# A nanobody against a periplasmic or secreted lipoprotein

The starting design is a nanobody that lays its CDR3 loop along a strand of its target, a periplasmic or secreted lipoprotein (possibly a single domain of it). All structures and binding effects here are computed, not measured.

Target sequence: MSHKLPVVSGEEMVKYLARHGFVPQRQTSSHVVVQKGWRVFSVPLHRELKRGTLNGILKQAGIDGEEFRRTFR

Starting design: QVQLVESGGGLVQTGDSLRLSCAASGRTSSIYTMGWFRQAPGKERELVAAIGVLSGRTYYADFAKGRFTISRDNAKNMLYLRMSSLKPEDTAVYYCAARVPIVSGDSVSAKEYWGQGTQVTVSS

Predicted complex (target, then binder):
């Protein structure tokens, strides 16, 4: 129950990451590259991010999954 | 691929200043972040400072704030670290590093490139 991540689009994820200080650096038709300090990675702009991709983004951003679930909406 | 070569290390005394340089070559247009790390004997590498290649935004570890300045010369593909008010605790091998995010598919990985390091020794 508490481990289920919400369904999130790439665009929604970029907005959430911006609230955590990740600044968009470059956007292609399919990806946005975001950066905070040394951390830099891409977010695919899918309408629905796969669970593994969402988990990978949270790990790269250093964001706890339980915190994300609580704060996303 | 990216190659990074550091220079400018040496033996200095407490209170001295020193500038480290890093020459980047290869596919440098794919680099999004560059930074300096350091590693003292028996310790893990730790971030000193980072700079966003496109934005120019800088980030510093707490111990570096007010003493160290990271900068980049885009035309020469050079990264610098100006260190002032050096302390014996700053003794370490300093590494230049670059980060290249993978922008394809569902990958959220990035490739990291590292120089071989330059020794900085600060005597009391």
């Amino acid at each position: 129950m508490s481990h289920k991540l919400p369904v999130v689009s790439g665009e929604e994820m970029v907005k959430y990451l911006a609230r955590h200080g990740f600044v968009p650096q470059r956007q292609t038709s399919s990806h946005v590259v975001v950066q905070k300090g040394w951390r830099v990675f891409s977010v695919p702009l899918h309408r629905e991010l796969k669970r593994g991709t969402l988990n990978g983004i949270l790990k790269q951003a250093g964001i706890d999954g339980e915190e994300f679930r609580r704060t996303f909406r | 691929q990216v190659q990074l070569v550091e220079s400018g290390g040496g033996l200095v005394q407490t209170g001295d200043s020193l500038r480290l340089s890093c020459a980047a070559s290869g596919r440098t247009s794919s680099i999004y972040t560059m930074g300096w790390f350091r590693q003292a004997p028996g310790k893990e590498r730790e971030l000193v400072a980072a700079i966003g290649v496109l934005s120019g935004r800088t980030y510093y570890a707490d111990f570096a704030k007010g003493r160290f300045t990271i900068s980049r010369d885009n035309a020469k593909n050079m990264l610098y670290l100006r260190m002032s008010s050096l302390k014996p605790e700053d003794t370490a091998v300093y590494y230049c590093a670059a980060r290249v995010p993978i922008v394809s598919g569902d990958s959220v990985s990035a490739k990291e490139y590292w120089g071989q390091g330059t020794q900085v020794t600060v005597s009391s």

Numbering is sequential along each chain, and residues belong to the binder unless marked as the target's. CDR3 makes backbone hydrogen bonds to target S42 and reaches the helix bearing target Q60. In CDR1, Y32 lies across the target's strands, while framework and loop residues surround target W38.

## The strand face and the CDR3 contacts

R99 rests against target W38 and V40 and hydrogen-bonds to target Q60. Would R to P at position 99 make a stronger or a weaker candidate for binding?

Result: Stronger, by prediction, and this mutant becomes the running best. Proline keeps the packing without the hydrogen bond, while T33 gains contact with target Q35 and V40 and bonds to the backbone of target G37. A compact, rigid ring may let CDR1 settle closer.

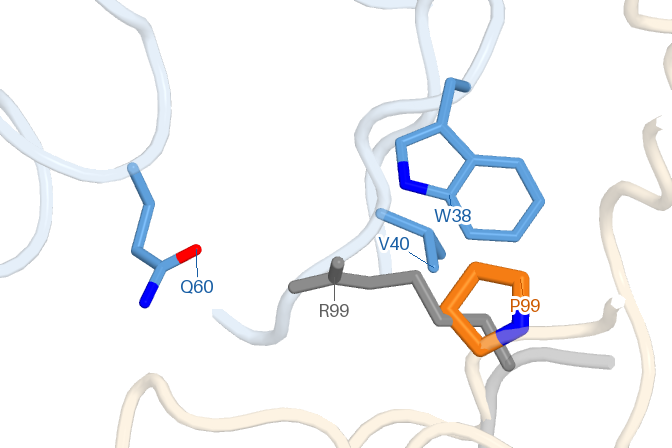
R to P at position 99, with the old side chain gray, the new one orange, and target W38, V40 and Q60 blue. In every panel, a dashed line is a polar contact in that particular model; only those that persist from model to model count as bonds in the text.

Y32 covers target Q25, R26, V33 and V40, and Y59 grazes target G37. Should Y to N at position 32 with Y to R at position 59 leave binding intact, or change it?

Result: Change it, much for the worse in the model. R59 packs against target G37, but N32 retains only target V33, and T33 loses contacts. Losing the broad ring at position 32 is a plausible cause.

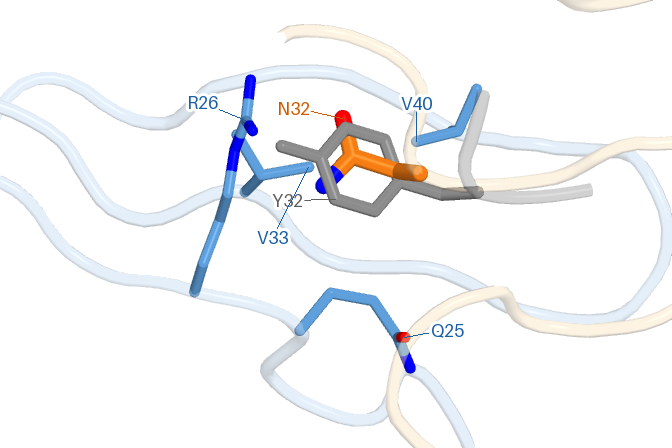
Y to N at position 32, with target Q25, R26, V33 and V40.

S104 brushes target H31, while D106 hydrogen-bonds to target H46 and forms a salt bridge with target K50. Is the interaction likely to be reinforced by S to L at position 104 with D to T at position 106?

Result: No, it is predicted to be undermined. L104 finds no lasting partner, T106 merely leans on target K50, and CDR1 loses some packing. Neutral threonine probably cannot replace the charge pairing.

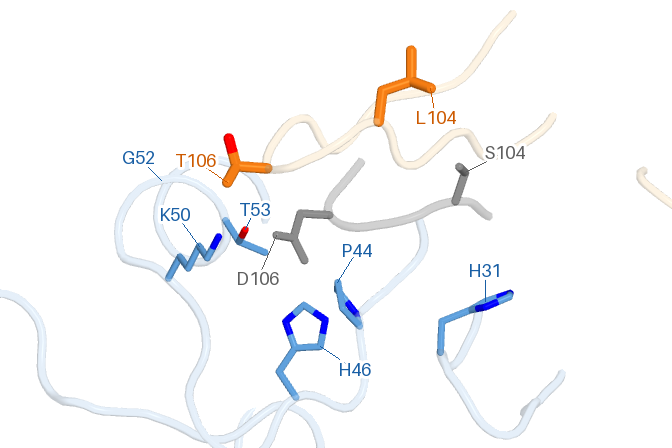
S to L at position 104 and D to T at position 106, with target H31, H46 and K50.

V108 sits against the helix at target G56, I57 and Q60, with a backbone hydrogen bond to the last. Would you expect V to H at position 108 to destabilise the complex?

Result: Yes, the modelled complex is destabilised. Histidine keeps the hydrogen bond but stops packing against target Q60. This spot seems to suit a compact, nonpolar side chain.

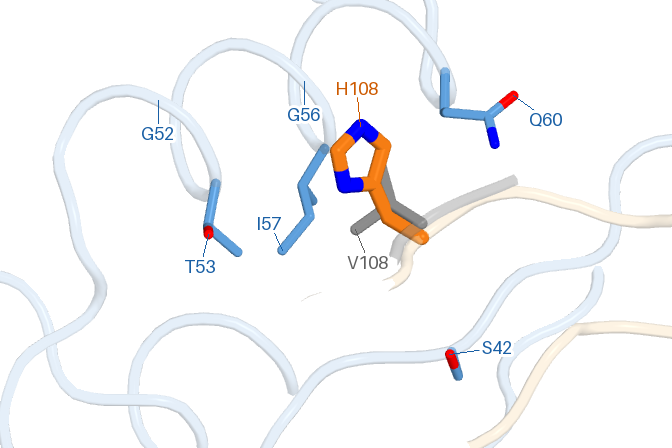
V to H at position 108, with target G56, I57 and Q60.

V103 contacts target H31 and S42, and S104 skims that histidine. Would V to I at position 103 with S to R at position 104 give a stronger or a weaker candidate?

Result: Stronger, as computed, and both substitutions join the running best. I103 also reaches target V33, while R104 stays peripheral. The added nonpolar contact may help, though neither substitution is tested alone.

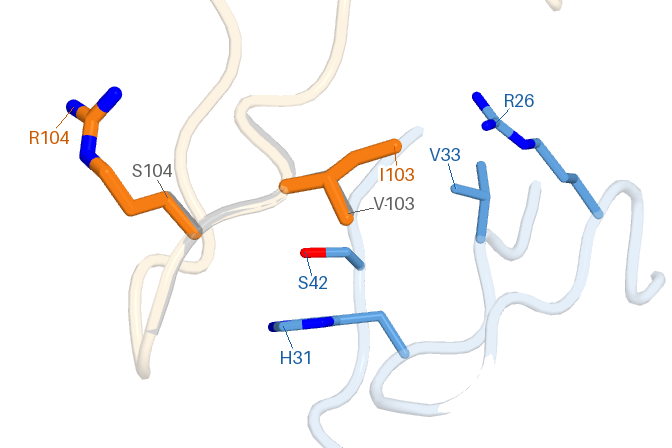
V to I at position 103 and S to R at position 104, with target H31, V33 and S42.

Y32 and I103 both touch target V33, and I103 also meets target H31 and S42. Should Y to H at position 32 with I to Q at position 103 leave binding intact?

Result: No, predicted binding is far worse. H32 hydrogen-bonds to target R26 but loses target V40, and Q103 keeps only target V33. More polar side chains probably cover these valines poorly.

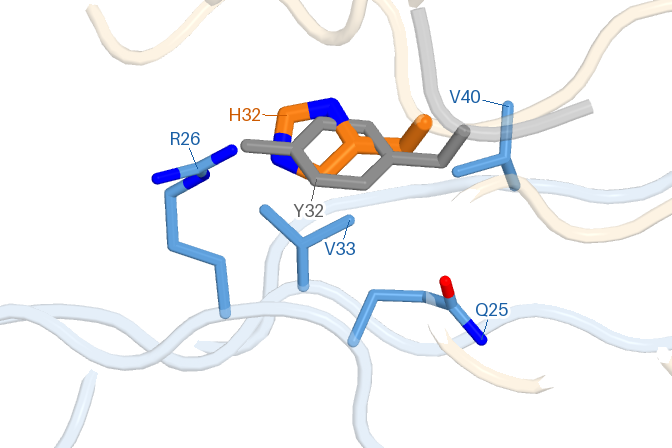
Y to H at position 32, with target Q25, R26, V33 and V40.

## Around target W38, R26 and H31

M34 and A98 only graze target W38. Is the interaction likely to be reinforced by M to W at position 34 with A to F at position 98?

Result: No, it is expected to weaken. Neither ring adds contact, so the interface offers no explanation. These positions usually face a nanobody's core, where bulk could cause strain.

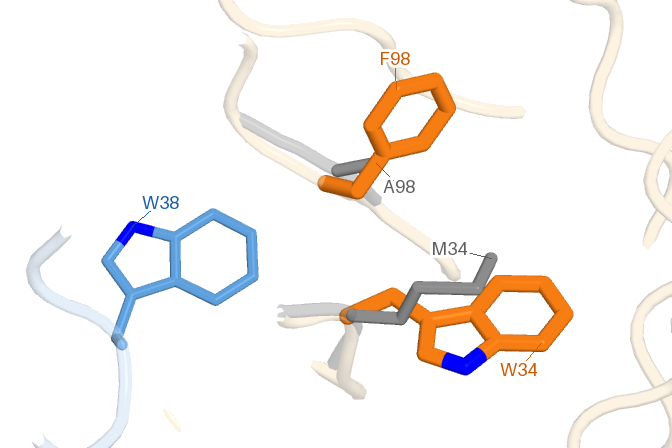
M to W at position 34 and A to F at position 98, with target W38.

S30, in CDR1, has no consistent target contact. Would you expect S to N at position 30 to destabilise the complex?

Result: No, predicted stability stays about the same, and the substitution is not kept. N30 hydrogen-bonds to target R26, perhaps gaining little over bonding to water.

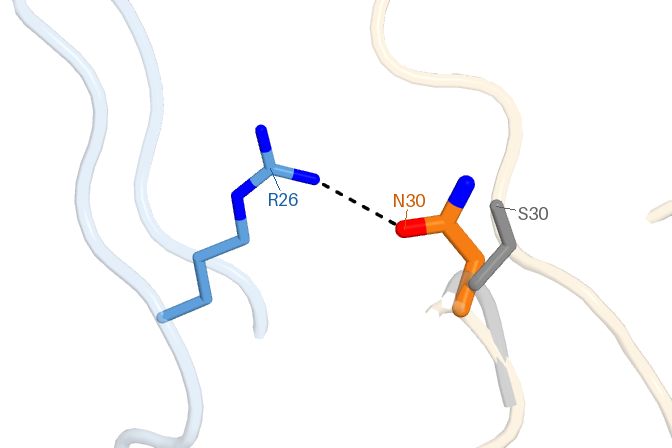
S to N at position 30, with target R26.

I103 lies on target H31, V33 and S42, and D106 engages target H46, K50 and T53. Would I to F at position 103 with D to N at position 106 give a stronger or a weaker candidate?

Result: Much weaker, by prediction. F103 misses target V33, N106 has only a backbone hydrogen bond with target T53, and T33 and A50 lose contacts. The missing charge and the bulkier ring may both contribute.

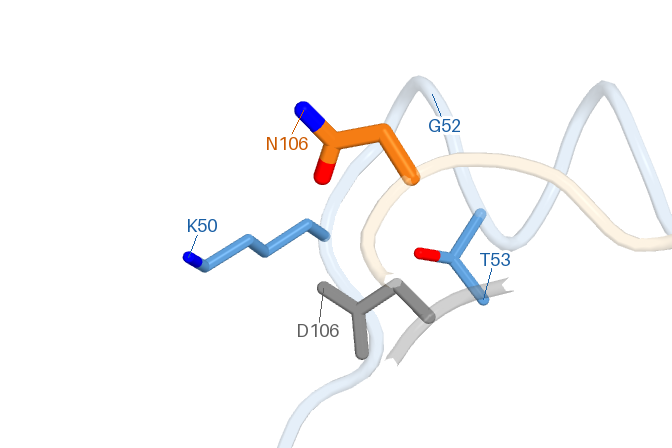
D to N at position 106, with the old binder laid onto the new pose beside target K50, G52 and T53.

I103 reaches target V33, and E112 lightly touches target W38. Should I to V at position 103 with E to D at position 112 leave binding intact, or change it?

Result: Change it, for the worse in the model. Both contacts disappear, presumably because the side chains are shorter, but their costs cannot be separated.

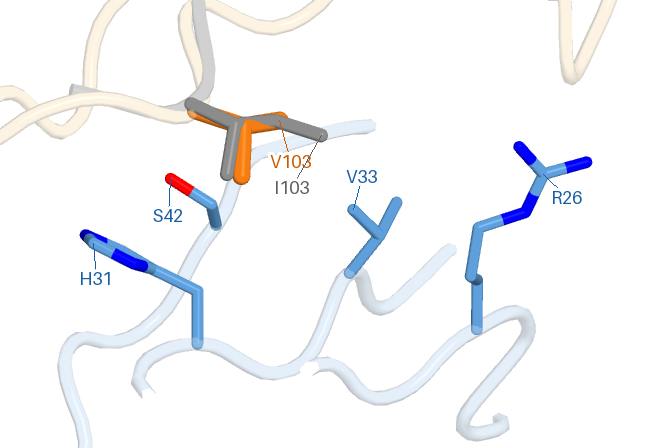
I to V at position 103, with target H31, V33 and S42.

Y32 and I103 cover the target's strands, G52 skims target Q35, and D106 pairs with target K50. Is the interaction likely to be reinforced by Y to L at position 32, G to Q at position 52, I to V at position 103 and D to S at position 106?

Result: No, it is predicted to be severely undermined. L32 and Q52 engage target Q35, but L32 and V103 both lose target V33, and S106 forms no salt bridge. The gains apparently cannot offset the losses.

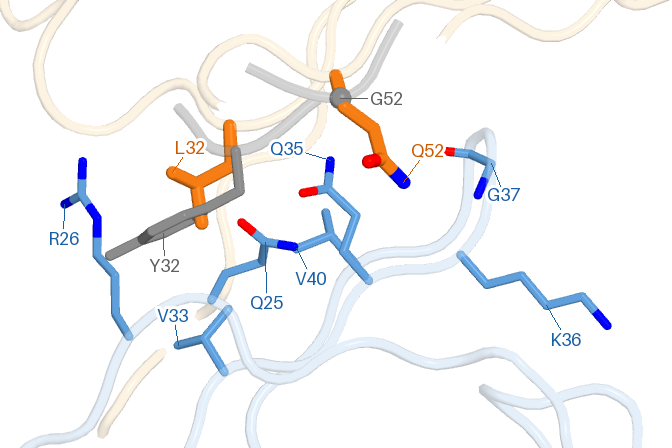
Y to L at position 32 and G to Q at position 52, with target R26, V33, Q35 and V40.

A97 and P99 flank target W38, Y32 spans the strands, and D106 holds target H46 and K50. Would you expect Y to V at position 32, A to Y at position 97, P to W at position 99 and D to N at position 106 to destabilise the complex?

Result: Yes, the computed complex is greatly destabilised. The binder cannot be placed reliably, so its contacts are unknown. Crowding around target W38 is one possibility.

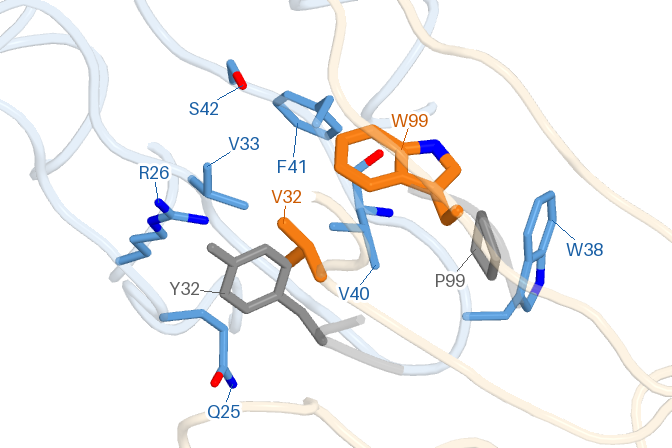
Y to V at position 32 and P to W at position 99, with target V33, W38 and V40.

## CDR1 and its neighbours

Y32 lies over target Q25, R26, V33 and V40, and S55 in CDR2 brushes target Q35. Would Y to F at position 32 with S to D at position 55 give a stronger or a weaker candidate?

Result: Neither; predicted binding is about equal, and the running best stands. F32 keeps the same packing, and D55 hydrogen-bonds to target Q25. The tyrosine hydroxyl appears dispensable.

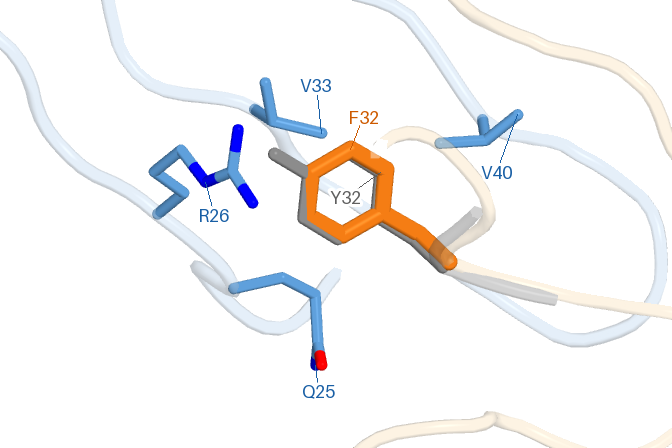
Y to F at position 32, with target Q25, R26, V33 and V40.

G35 just reaches target W38, and P99 rests on target W38 and V40. Should G to Y at position 35 with P to F at position 99 leave binding intact?

Result: No, it is predicted to be far worse, and no trustworthy pose emerges. The large rings may fill the space that target W38 needs.

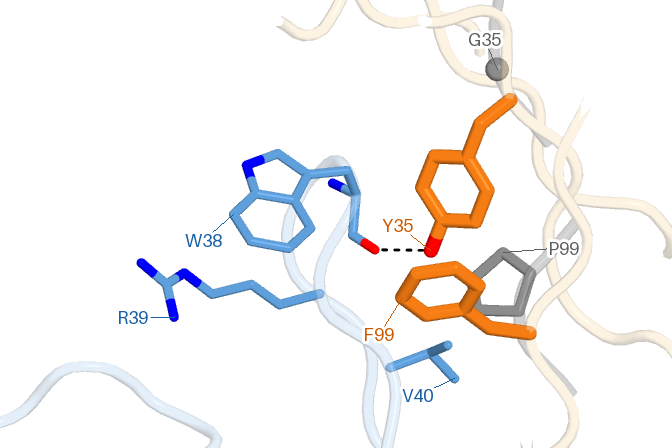
G to Y at position 35 and P to F at position 99, with target W38, R39 and V40.

Beside Y32 on the strands, T33 touches target Q35, W38 and V40 and bonds to target G37. S107 makes a backbone hydrogen bond to target S42, and A110 grazes target V40. Is the interaction likely to be reinforced by Y to F at position 32, T to I at position 33, S to Y at position 107 and A to P at position 110?

Result: Yes, the model has it reinforced, and this mutant becomes the running best. F32 and Y107 preserve the old contacts, I33 packs against target G37 and W38, and P110 touches only lightly. S29 and S109 gain hydrogen bonds to target R26 and Q60 respectively, while V108 trades its backbone bond for contact with target F41. Nonpolar packing and a stiffer CDR3 may help, but no single substitution can be credited.

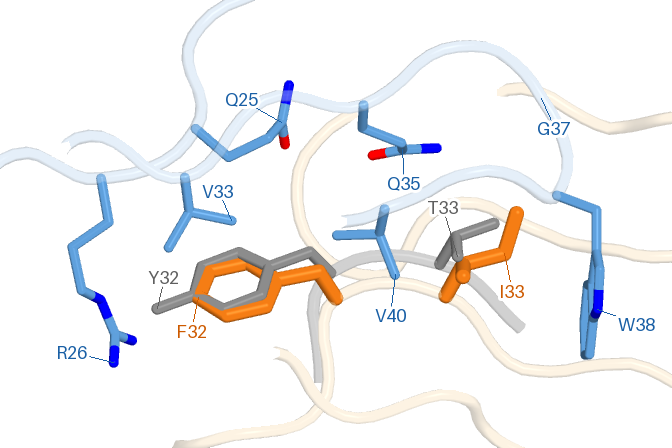
Y to F at position 32 and T to I at position 33, with target R26, G37, W38 and V40.

## Backbone contacts and the helix edge

S29 makes a backbone hydrogen bond to target R26, and I103 touches target H31 and V33. Would you expect S to T at position 29 with I to V at position 103 to destabilise the complex?

Result: No, computed stability is about the same, and neither is kept. T29 retains the bond, while V103 loses target V33, suggesting that this contact is not essential here.

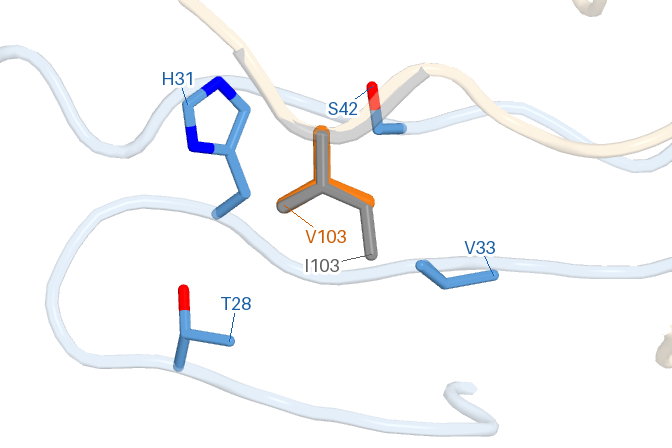
I to V at position 103, with target H31, V33 and S42.

I102 makes a backbone hydrogen bond to target S42. Would I to V at position 102 give a stronger or a weaker candidate?

Result: Neither; the prediction is roughly unchanged, and I102 stays. The bond persists, probably because it does not involve the shortened side chain.

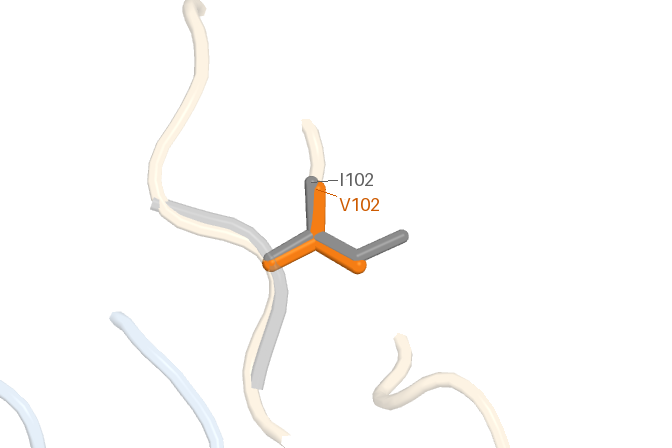
I to V at position 102, with no target residue near enough to draw.

S109 hydrogen-bonds to target Q60. Should S to W at position 109 leave binding intact, or change it?

Result: Leave it about intact, as modelled, and the substitution is not kept. W109 packs against target Q60 instead, I33 gains target V40, and V108 loses target F41 and Q60. The changes may cancel out.

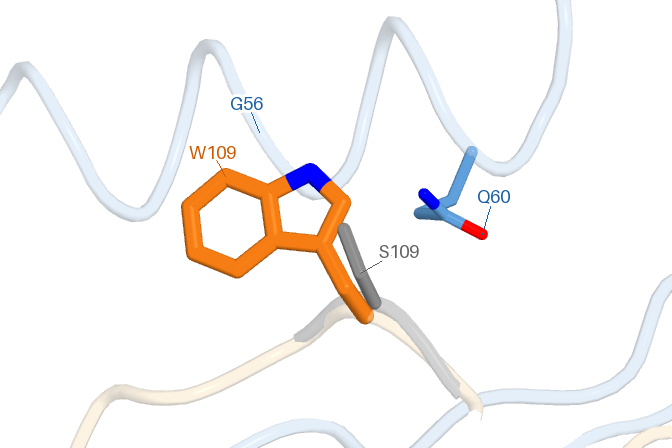
S to W at position 109, with target G56 and Q60.

## The whole interface

The best design overall carries F32, I33, P99, I103, R104, Y107 and P110. It is predicted to bind far better than the starting design, with a confidently modelled interface.

Final design: QVQLVESGGGLVQTGDSLRLSCAASGRTSSIFIMGWFRQAPGKERELVAAIGVLSGRTYYADFAKGRFTISRDNAKNMLYLRMSSLKPEDTAVYYCAAPVPIIRGDYVSPKEYWGQGTQVTVSS

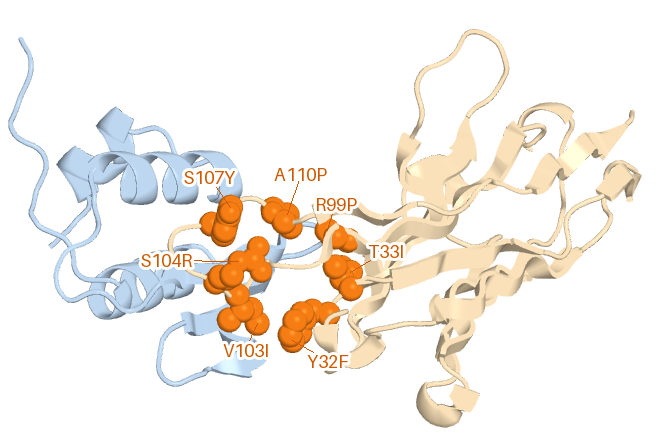
The final complex, with the target pale blue, the binder pale orange and side chains that differ from the start as orange spheres.

What does this target want from a binder? The predictions favor phenylalanine or tyrosine at position 32 across its strands, isoleucine or sometimes valine at 103 beside target H31, and aspartate at 106 for target H46 and K50. They also favor proline at 99 beside target W38, threonine or isoleucine at 33, valine at 108 against the helix, and a CDR3 backbone bonded to target S42.

They disfavor large rings crowded around target W38, smaller or more polar replacements at 32, and loss of the charge at 106, although these lessons come from combined substitutions. Extra hydrogen bonds at the rim bring little predicted gain.